Minibinder edits against a bacterial thioesterase domain-containing protein

The binder covers several strands and an adjoining loop of its target, a bacterial thioesterase domain-containing protein. The strands mix nonpolar side chains with threonines and charged residues, and the loop carries two arginines. All structures and binding outcomes here are computed predictions, and none comes from an assay.

Target sequence: MTPLDKINALKMPFAELKGVTFTEATLDRVVASMTVRPDLCTLNHTLHGGAIMALADSVGAAATVINLPEDAKGTTTVESKTNFIGGAKEGSTVVATATPIHRGRRTQVWQTRVETDDGKLVAVVTQTQLVL

Starting binder, 70 residues: SSEEQEEEADEVIEDMREYGGAPFDEDYHRAMIATFEAILADPAMGLDDENKELLRVLIQKFKEMLAALQ

Predicted structure:
């Protein structure tokens, strides 16, 4: 199975709820897109900061899962930090790209950049996963 | 705790310090103790004995580091 096939086989319920589509996956890079639906927005019709955090969490978790050691029982997020850089308008598409900061035996750290589809930076997320 | 879990906990702490997104202040230590205690206490996590011991060692090490800051 390809890494992308492995990610899609997870059938992550919250990723499906948000409408996250994984478009690219290697051990070193996972990319997903999400349409900025009205129900993911603030009252000002821009992508909600919580939805940005949730998108990045799903992509970083997927990146962690395909990078788990063979003997690992799973993973859990122990911390996540988001820097909010810009907005994304309702009706647009955002792209989240996870790349590794660190891949240890018991700890993985992923950085996810969230951008509009024309390349404007929306957020940078760093998340730490404990390998179980 | 076993020697292996002690070594793994030290590696986890080193990784969190070096690559994590937050400074190791008093509030960070308190938050991480709470986080690891919550993981250890959650039956849905399905932790095996080795993972339970790793979490116990992590909790103890963060408590010791917190005490040193106070």
């Amino acid at each position: 199975m390809t890494p992308l096939d492995k990610i899609n086989a997870l059938k992550m319920p919250f990723a499906e709820l948000k409408g996250v589509t994984f478009t690219e996956a290697t051990l070193d890079r996972v990319v997903a897109s999400m349409t900025v639906r009205p129900d993911l927005c603030t009252l000002n019709h821009t992508l909600h900061g919580g939805a940005i955090m949730a998108l990045a969490d799903s992509v970083g978790a997927a990146a962690t899962v395909i990078n788990l050691p063979e003997d690992a029982k799973g993973t859990t997020t122990v911390e996540s930090k988001t820097n909010f850089i810009g907005g994304a308008k309702e009706g647009s598409t955002v792209v989240a790209t996870a790349t590794p900061i660190h891949r240890g035996r018991r700890t993985q750290v992923w950085q996810t950049r969230v951008e509009t589809d024309d390349g404007k930076l929306v957020a940078v997320v760093t998340q730490t996963q404990l390998v179980l | 705790s076993s020697e292996e879990q002690e070594e793994e906990a030290d590696e986890v702490i080193e990784d969190m310090r070096e690559y994590g997104g937050a400074p190791f202040d008093e509030d960070y230590h308190r938050a991480m103790i709470a986080t690891f205690e919550a993981i250890l206490a959650d039956p849905a996590m399905g932790l095996d004995d080795e993972n339970k011991e790793l979490l116990r060692v992590l909790i103890q090490k963060f408590k010791e580091m917190l005490a040193a800051l106070q």

Binder helix 1 runs from the target's Arg105 and Arg106 to its Ile101, His102 and Val109. Helix 2 crosses target Val78 and Glu79, and helix 3 lies near target Leu130 and Leu132. Each mutant is built on and compared with the baseline, the best design so far, and every edit is to the binder.

Mutant 1. The edit modeled here is p.Leu55Tyr, and it appears to impair binding severely. Leu55, on binder helix 3, only grazes target Leu130, and with tyrosine the binder cannot be placed reliably. The larger, more polar ring may not fit, though there are no new contacts to confirm this. The starting design remains the baseline.

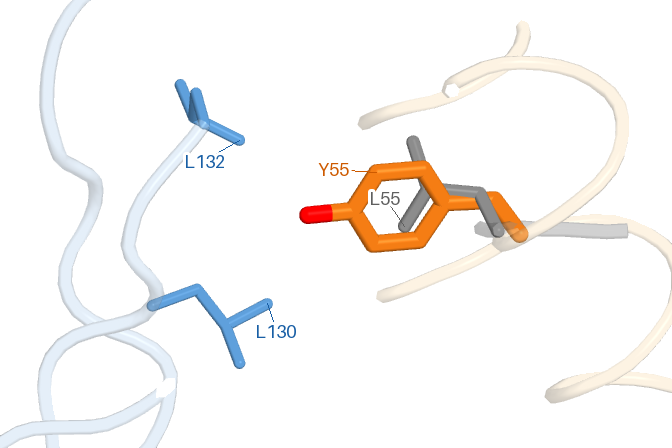
The p.Leu55Tyr edit, with the old side chain gray, the new one orange, and target Leu130 and Leu132 blue. The close-ups each come from a single predicted structure, whose polar contacts are dashed; the text follows the consensus of the predictions, so the two can differ.

Mutant 2. After p.Glu8His + p.Tyr19Lys, both on helix 1, the binder is predicted to bind more loosely. His8 gives up the glutamate's salt bridges to target Arg105 and Arg106 but rests against both. Tyr19 lies on target Ile101, His102 and Val109, whereas lysine reaches only His102, and the backbone hydrogen bond from binder Gly21 to target Lys81 disappears. Either edit could be responsible, and the pair is dropped.

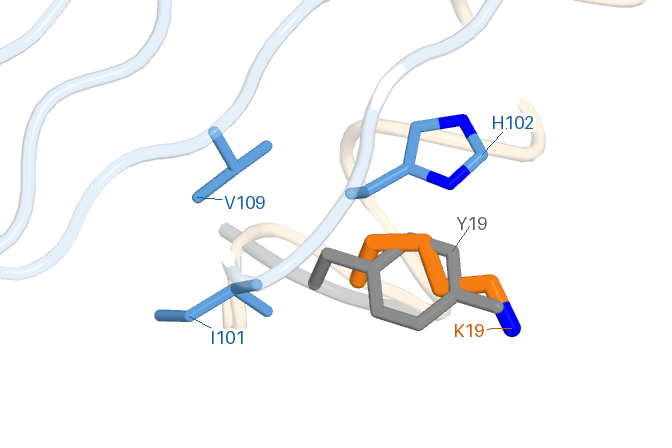
The p.Tyr19Lys edit beside target Ile101, His102 and Val109.

Mutant 3. Under p.Glu8His alone, the interface is expected to become stronger. The histidine packs against and hydrogen-bonds to both target Arg105 and Arg106, replacing two salt bridges. Binder Glu11 now pairs with Arg105, which may make up for the lost charge, while binder Gln5 bonds to Arg106 and binder Ile39 meets target Thr76. This becomes the baseline, and it points to Lys19 as the liability in mutant 2.

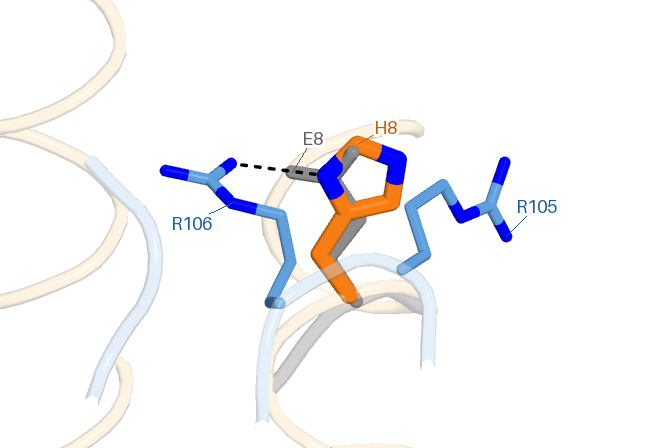
The p.Glu8His edit beside target Arg105 and Arg106.

Mutant 4. Per the model, p.Tyr19Asn probably lowers affinity sharply. Asparagine still touches target Ile101, His102 and Val109 and adds a hydrogen bond to His102, but binder Gly21 and Leu55 lose target Lys81 and Leu130, respectively. A small amide seems a poor substitute for a broad ring on this largely nonpolar patch. Tyr19 stays.

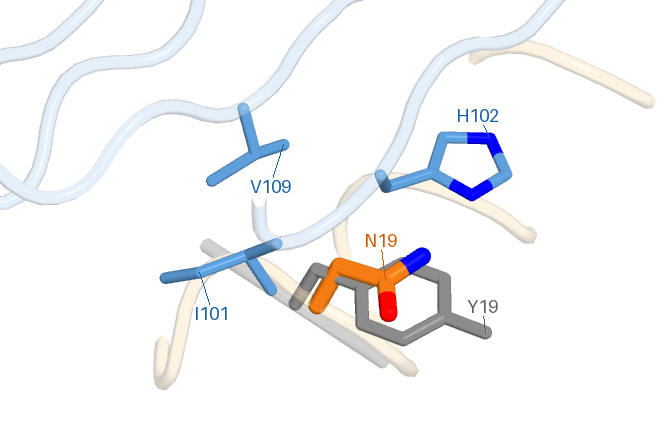
The p.Tyr19Asn edit with target Ile101, His102 and Val109.

Mutant 5. All told, the p.Met32Trp + p.Leu55Met variant is predicted to bind far more weakly. On helix 2, tryptophan presses on target Val78, which methionine only brushes, while position 55 slips to marginal contact with target Leu130. Binder helix 1 gains contacts with target Thr107 and Val78, but hydrogen bonds to target Arg105 and Lys81 break, suggesting that the binder sits differently. Neither edit is kept.

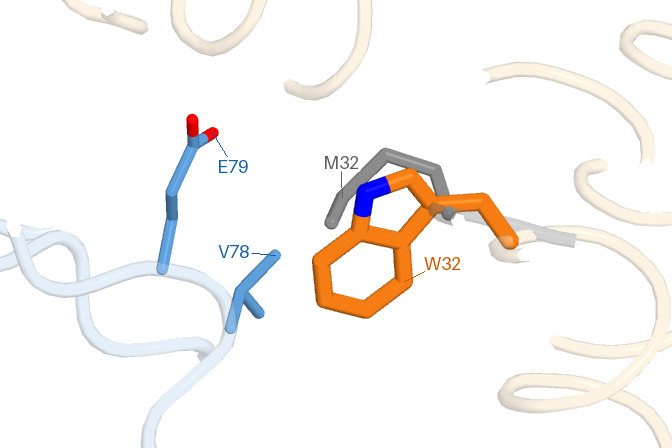
The p.Met32Trp edit beside target Val78 and Glu79.

Mutant 6. With p.Gln5Glu, the binder's modeled hold is essentially unchanged. Gln5, early in helix 1, hydrogen-bonds to target Arg106, whereas glutamate finds no lasting partner despite its complementary charge. That bond therefore seems to contribute little. The baseline keeps Gln5.

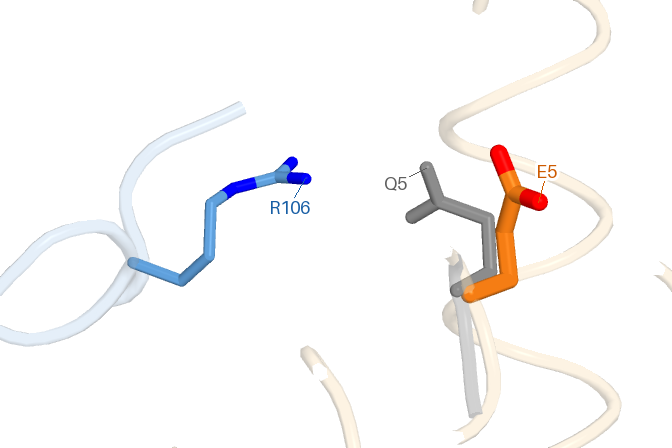
The p.Gln5Glu edit near target Arg106.

Mutant 7. The combination modeled here is p.His8Phe + p.Tyr19Phe + p.Phe36Ser, and it appears to impair binding. Phe8 rests on target Arg105 and Arg106 but cannot make histidine's hydrogen bonds. Phe19 retains the tyrosine's packing partners, and Ser36, on helix 2, gives up faint contact with target Val78 and Leu130. The lost bonds are a plausible cause, but no edit is isolated and none is kept.

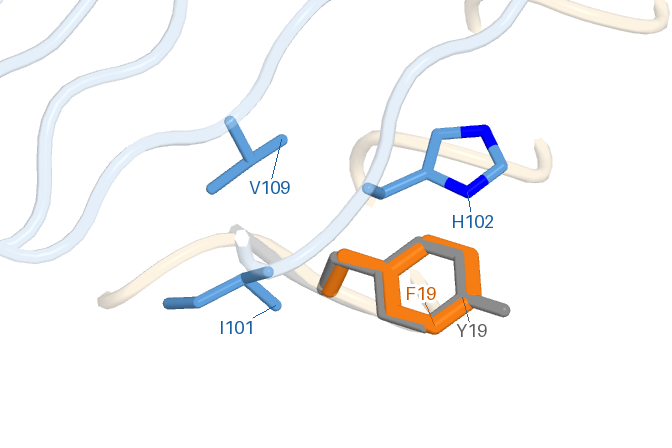
The p.Tyr19Phe edit with target Ile101, His102 and Val109.

Mutant 8. After p.Gln5Glu + p.Met32Arg, the binder is predicted to bind much as before. Unlike the barely engaged methionine, Arg32 hydrogen-bonds to the backbone of target Val78 and forms a salt bridge with target Glu79. Losses may offset this, since binder positions 5, 21 and 55 let go of target Arg106, Lys81 and Leu130, respectively. The baseline stands.

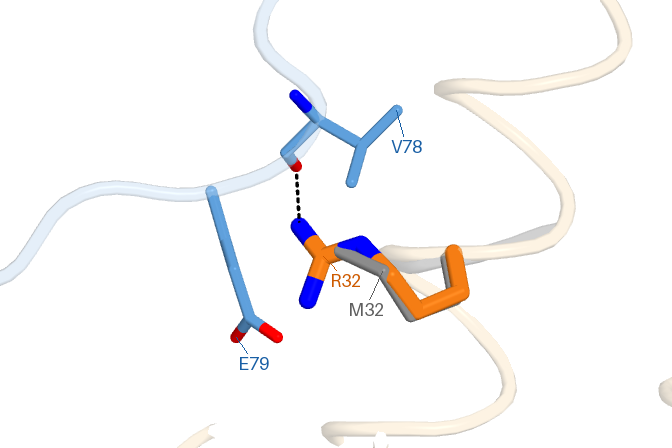
The p.Met32Arg edit beside target Val78 and Glu79.

Mutant 9. Under p.Gly20Ser + p.Ala22Ser, the interface is expected to strengthen. Both sit in the loop after binder helix 1. Ser22 turns alanine's glancing contact with target Glu79 into a hydrogen bond, while Ser20, like glycine, only skims the strands. A small hydroxyl donor suits a carboxylate and may explain the gain, although the edits are not tested separately. Both enter the baseline.

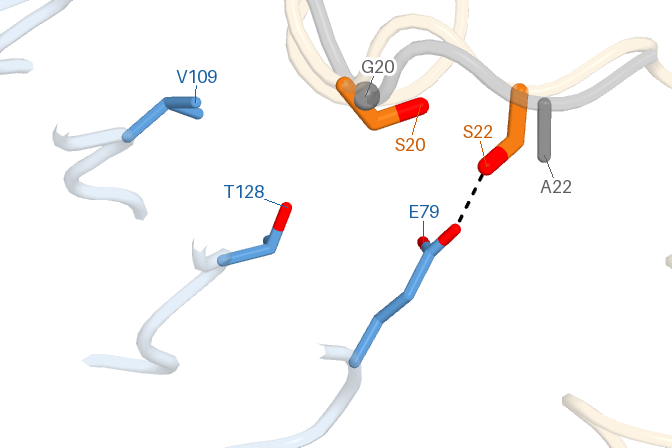
The p.Gly20Ser + p.Ala22Ser edits near target Glu79, Val109 and Thr128.

Mutant 10. Per the model, p.Tyr19Leu + p.Tyr28Lys + p.Leu47Phe probably lowers affinity greatly. In the baseline, Tyr19 covers the patch around target Ile101, Tyr28 on helix 2 hydrogen-bonds to target Glu79, and loop residue Leu47 rests on target Leu132. With all three replaced, no dependable bound arrangement emerges, so contacts cannot apportion the damage. The edits are dropped.

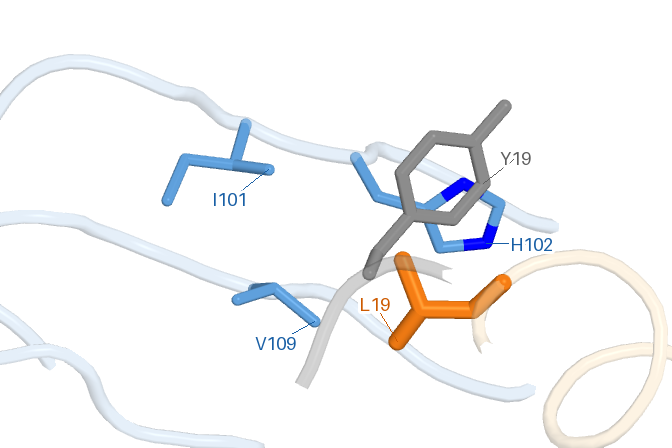
The p.Tyr19Leu edit with target Ile101, His102 and Val109.

Mutant 11. Overall, the p.Asp15Ser variant is computed to bind more weakly. Asp15, on helix 1, hydrogen-bonds to target His102 and packs against both it and Thr107. The shorter, neutral serine engages only Thr107. Its new hydrogen bond there, even with added packing from binder Val12, apparently does not repay the loss of His102. Asp15 stays.

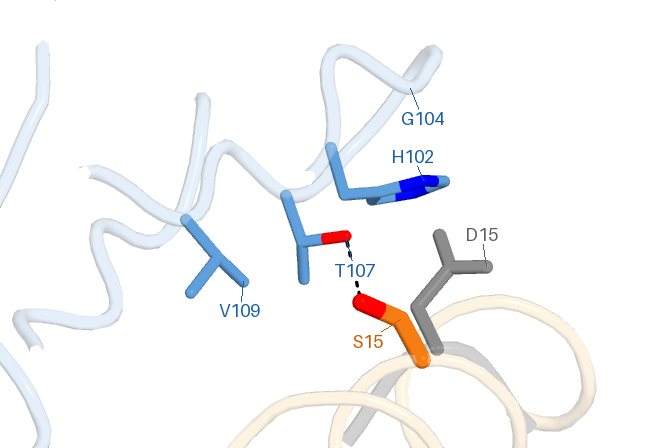
The p.Asp15Ser edit among target His102, Gly104, Thr107 and Val109.

Mutant 12. What is modeled here is p.His29Val + p.Met32Arg + p.Met65Ala, and it appears to enhance binding. Arg32 again replaces a marginal contact with bonds to the target's Val78 backbone and Glu79, and binder Leu58 now reaches target Leu130. Positions 29 and 65, on helices 2 and 3, have no stable target contact before or after. Since Arg32 brings no net gain in mutant 8, these two edits or the loop serines may help indirectly. All three edits join the baseline.

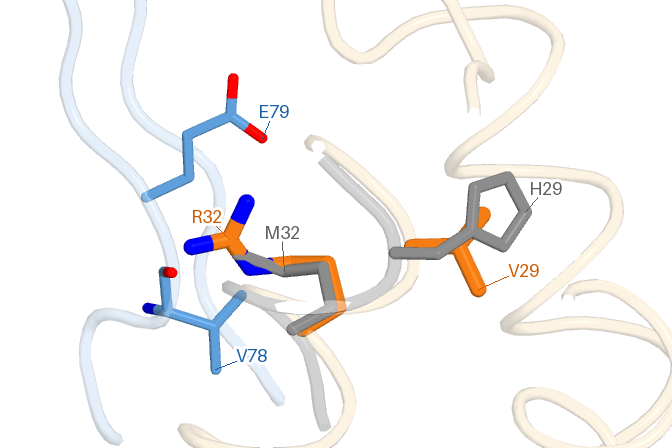
The p.His29Val + p.Met32Arg edits, shown with target Val78 and Glu79.

Mutant 13. After p.Tyr19Ala + p.Gly21Glu, the binder is predicted to bind much more loosely. Of the tyrosine's three partners, alanine retains only target Val109. Glu21 keeps the backbone bond to target Lys81 and adds a hydrogen bond to target Thr126. Target Glu79 gains binder Ser20 but loses its bonds to Ser22 and Arg32. Removing the ring is a likely cost, though the loop edit may share the blame. Neither is kept.

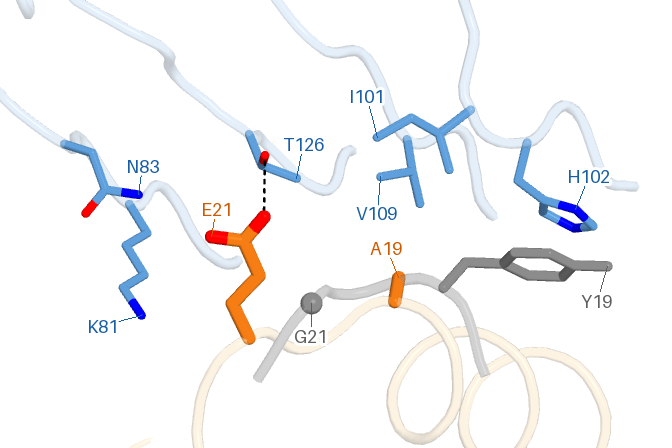
The p.Tyr19Ala + p.Gly21Glu edits with target Lys81, Ile101, His102, Val109 and Thr126.

Mutant 14. Under p.His8Glu + p.Val12Ile, the interface is expected to weaken. Glu8 restores the salt bridges to target Arg105 and Arg106 but stops packing against Arg105. One turn along helix 1, Ile12 keeps the valine's contact with Arg106 and loses target Leu130. Binder Gln5, Glu7 and Arg32 also lose polar contacts. The result fits the preference for histidine in mutant 3, though isoleucine may contribute. The baseline stands.

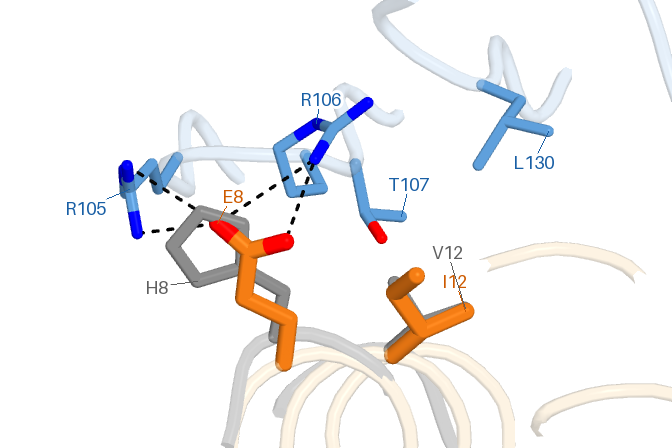
The p.His8Glu + p.Val12Ile edits with target Arg105, Arg106, Thr107 and Leu130.

Mutant 15. Per the model, p.Glu11Gln + p.Ser20Tyr + p.Ile39Gln probably cuts affinity steeply. The edits remove the charge that pairs with target Arg105, put a bulky ring in the loop near target Glu79, and make the helix 2 contact with target Thr76 polar. Any of these could hurt, and the complex is too uncertain to show which. None is carried forward.

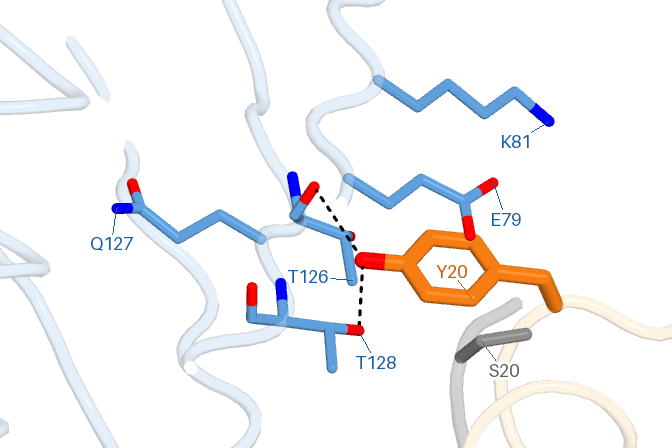
The p.Ser20Tyr edit near target Glu79, Lys81, Thr126 and Thr128.

Mutant 16. All told, the p.Arg32Met + p.Phe36Ser + p.Ile39Arg variant is predicted to bind far more weakly. Met32 forfeits the bonds to target Val78 and Glu79, and Ser36 loses a light touch on Val78. Arg39 leaves target Thr76 for Val78 and the Thr77 backbone, while binder Thr35 and Met45 lose their packing. Helix 2 seems less well seated, and the edits are dropped.

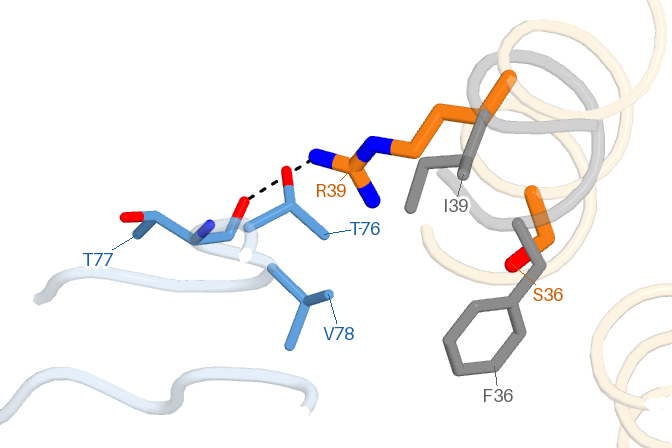
The p.Phe36Ser + p.Ile39Arg edits beside target Thr76, Thr77 and Val78.

Mutant 17. With p.Ser22Glu + p.Tyr28Phe + p.Leu47Phe, the modeled hold loosens greatly. Two binder hydroxyls that bond to target Glu79 vanish, and Glu22 puts a negative charge beside it. Phe47 keeps target Leu132 and adds Thr76, while binder His8 shifts from target Arg105 toward Val131 and Leu132. Repulsion and lost bonds at Glu79 plausibly outweigh the extra packing. The baseline is unchanged.

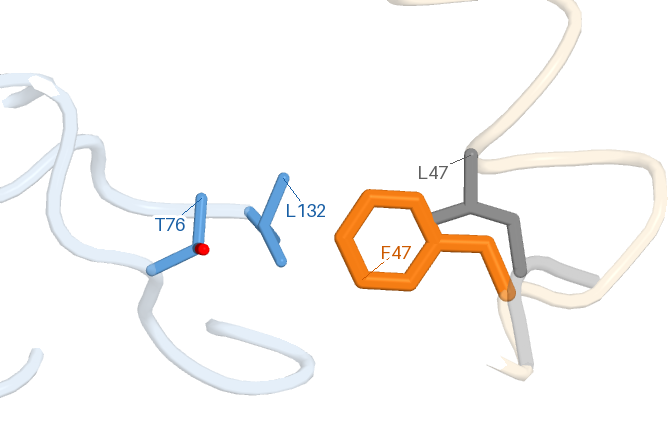
The p.Leu47Phe edit near target Thr76 and Leu132, with the old binder overlaid on the new pose.

Mutant 18. The edit modeled here is p.Thr35Phe, and it appears to impair binding. Both side chains lie against target Val78 from helix 2. Helix 1 gains contacts with target Thr107 and Val78, but binder Ser22, Tyr28 and Arg32 each lose an interaction with target Glu79. The larger ring may lever those partners out of position. Thr35 stays.

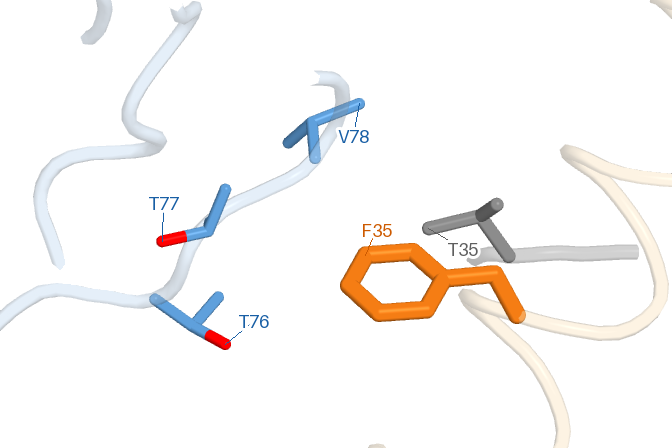
The p.Thr35Phe edit beside target Thr76, Thr77 and Val78.

Mutant 19. After p.Leu54Glu, the binder is predicted to bind far more loosely. Leu54, on helix 3, only brushes target Arg106 and Val131. Glutamate forms a salt bridge with Arg106, but binder Gln5 loses its bond there, and binder Glu7 and Arg32 lose their bridges to target Arg105 and Glu79. The new pair seems to disturb more than it adds, and Leu54 stays.

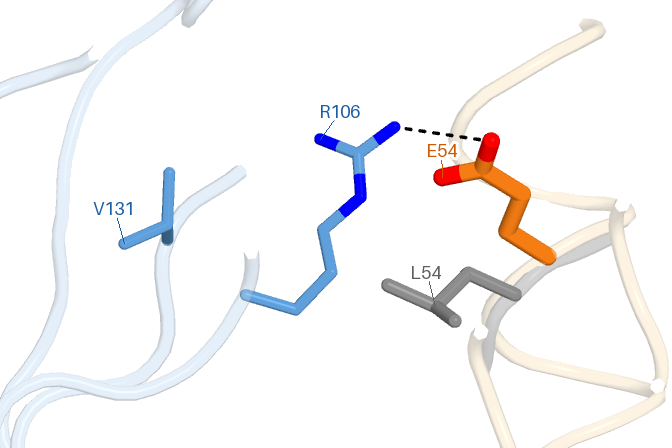
The p.Leu54Glu edit near target Arg106 and Val131.

The best design is mutant 12, which carries p.Glu8His + p.Gly20Ser + p.Ala22Ser + p.His29Val + p.Met32Arg + p.Met65Ala. It is predicted to bind far better than the starting design, and its interface is modeled with confidence.

Final binder: SSEEQEEHADEVIEDMREYSGSPFDEDYVRARIATFEAILADPAMGLDDENKELLRVLIQKFKEALAALQ

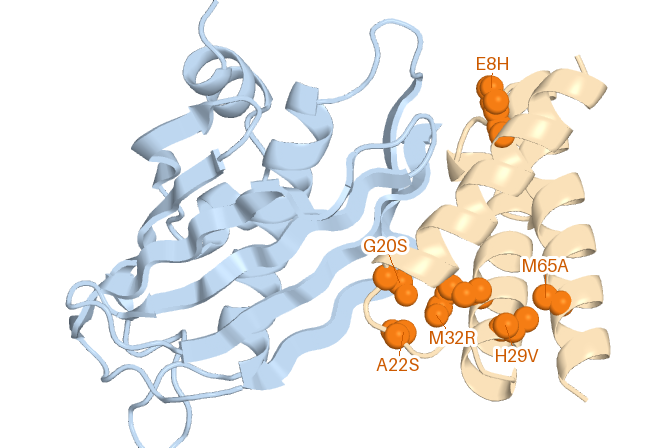
The final complex, with the target pale blue, the binder pale orange, and side chains that differ from the start as orange spheres.

On binder helix 1, the predictions favor histidine at position 8 to pack and hydrogen-bond at the target's arginine loop, with Glu7 and Glu11 supplying negative charge. They also favor Asp15 against target His102 and a broad ring, Tyr19, over target Ile101, His102 and Val109. Around target Glu79, the preferred partners are hydroxyls from binder Ser22 and Tyr28 and a positive charge from Arg32, although these are only tested in combinations. Modestly sized binder side chains complete the packing: Thr35 on target Val78, Ile39 on Thr76, Leu47 on Leu132, and Leu55 and Leu58 on Leu130.

The predictions disfavor removing the ring at binder position 19, placing aromatic bulk at 35 or 55, and adding an acid at 54 or, less certainly, at 22. On this surface, a new contact seldom improves predicted binding when it displaces established ones.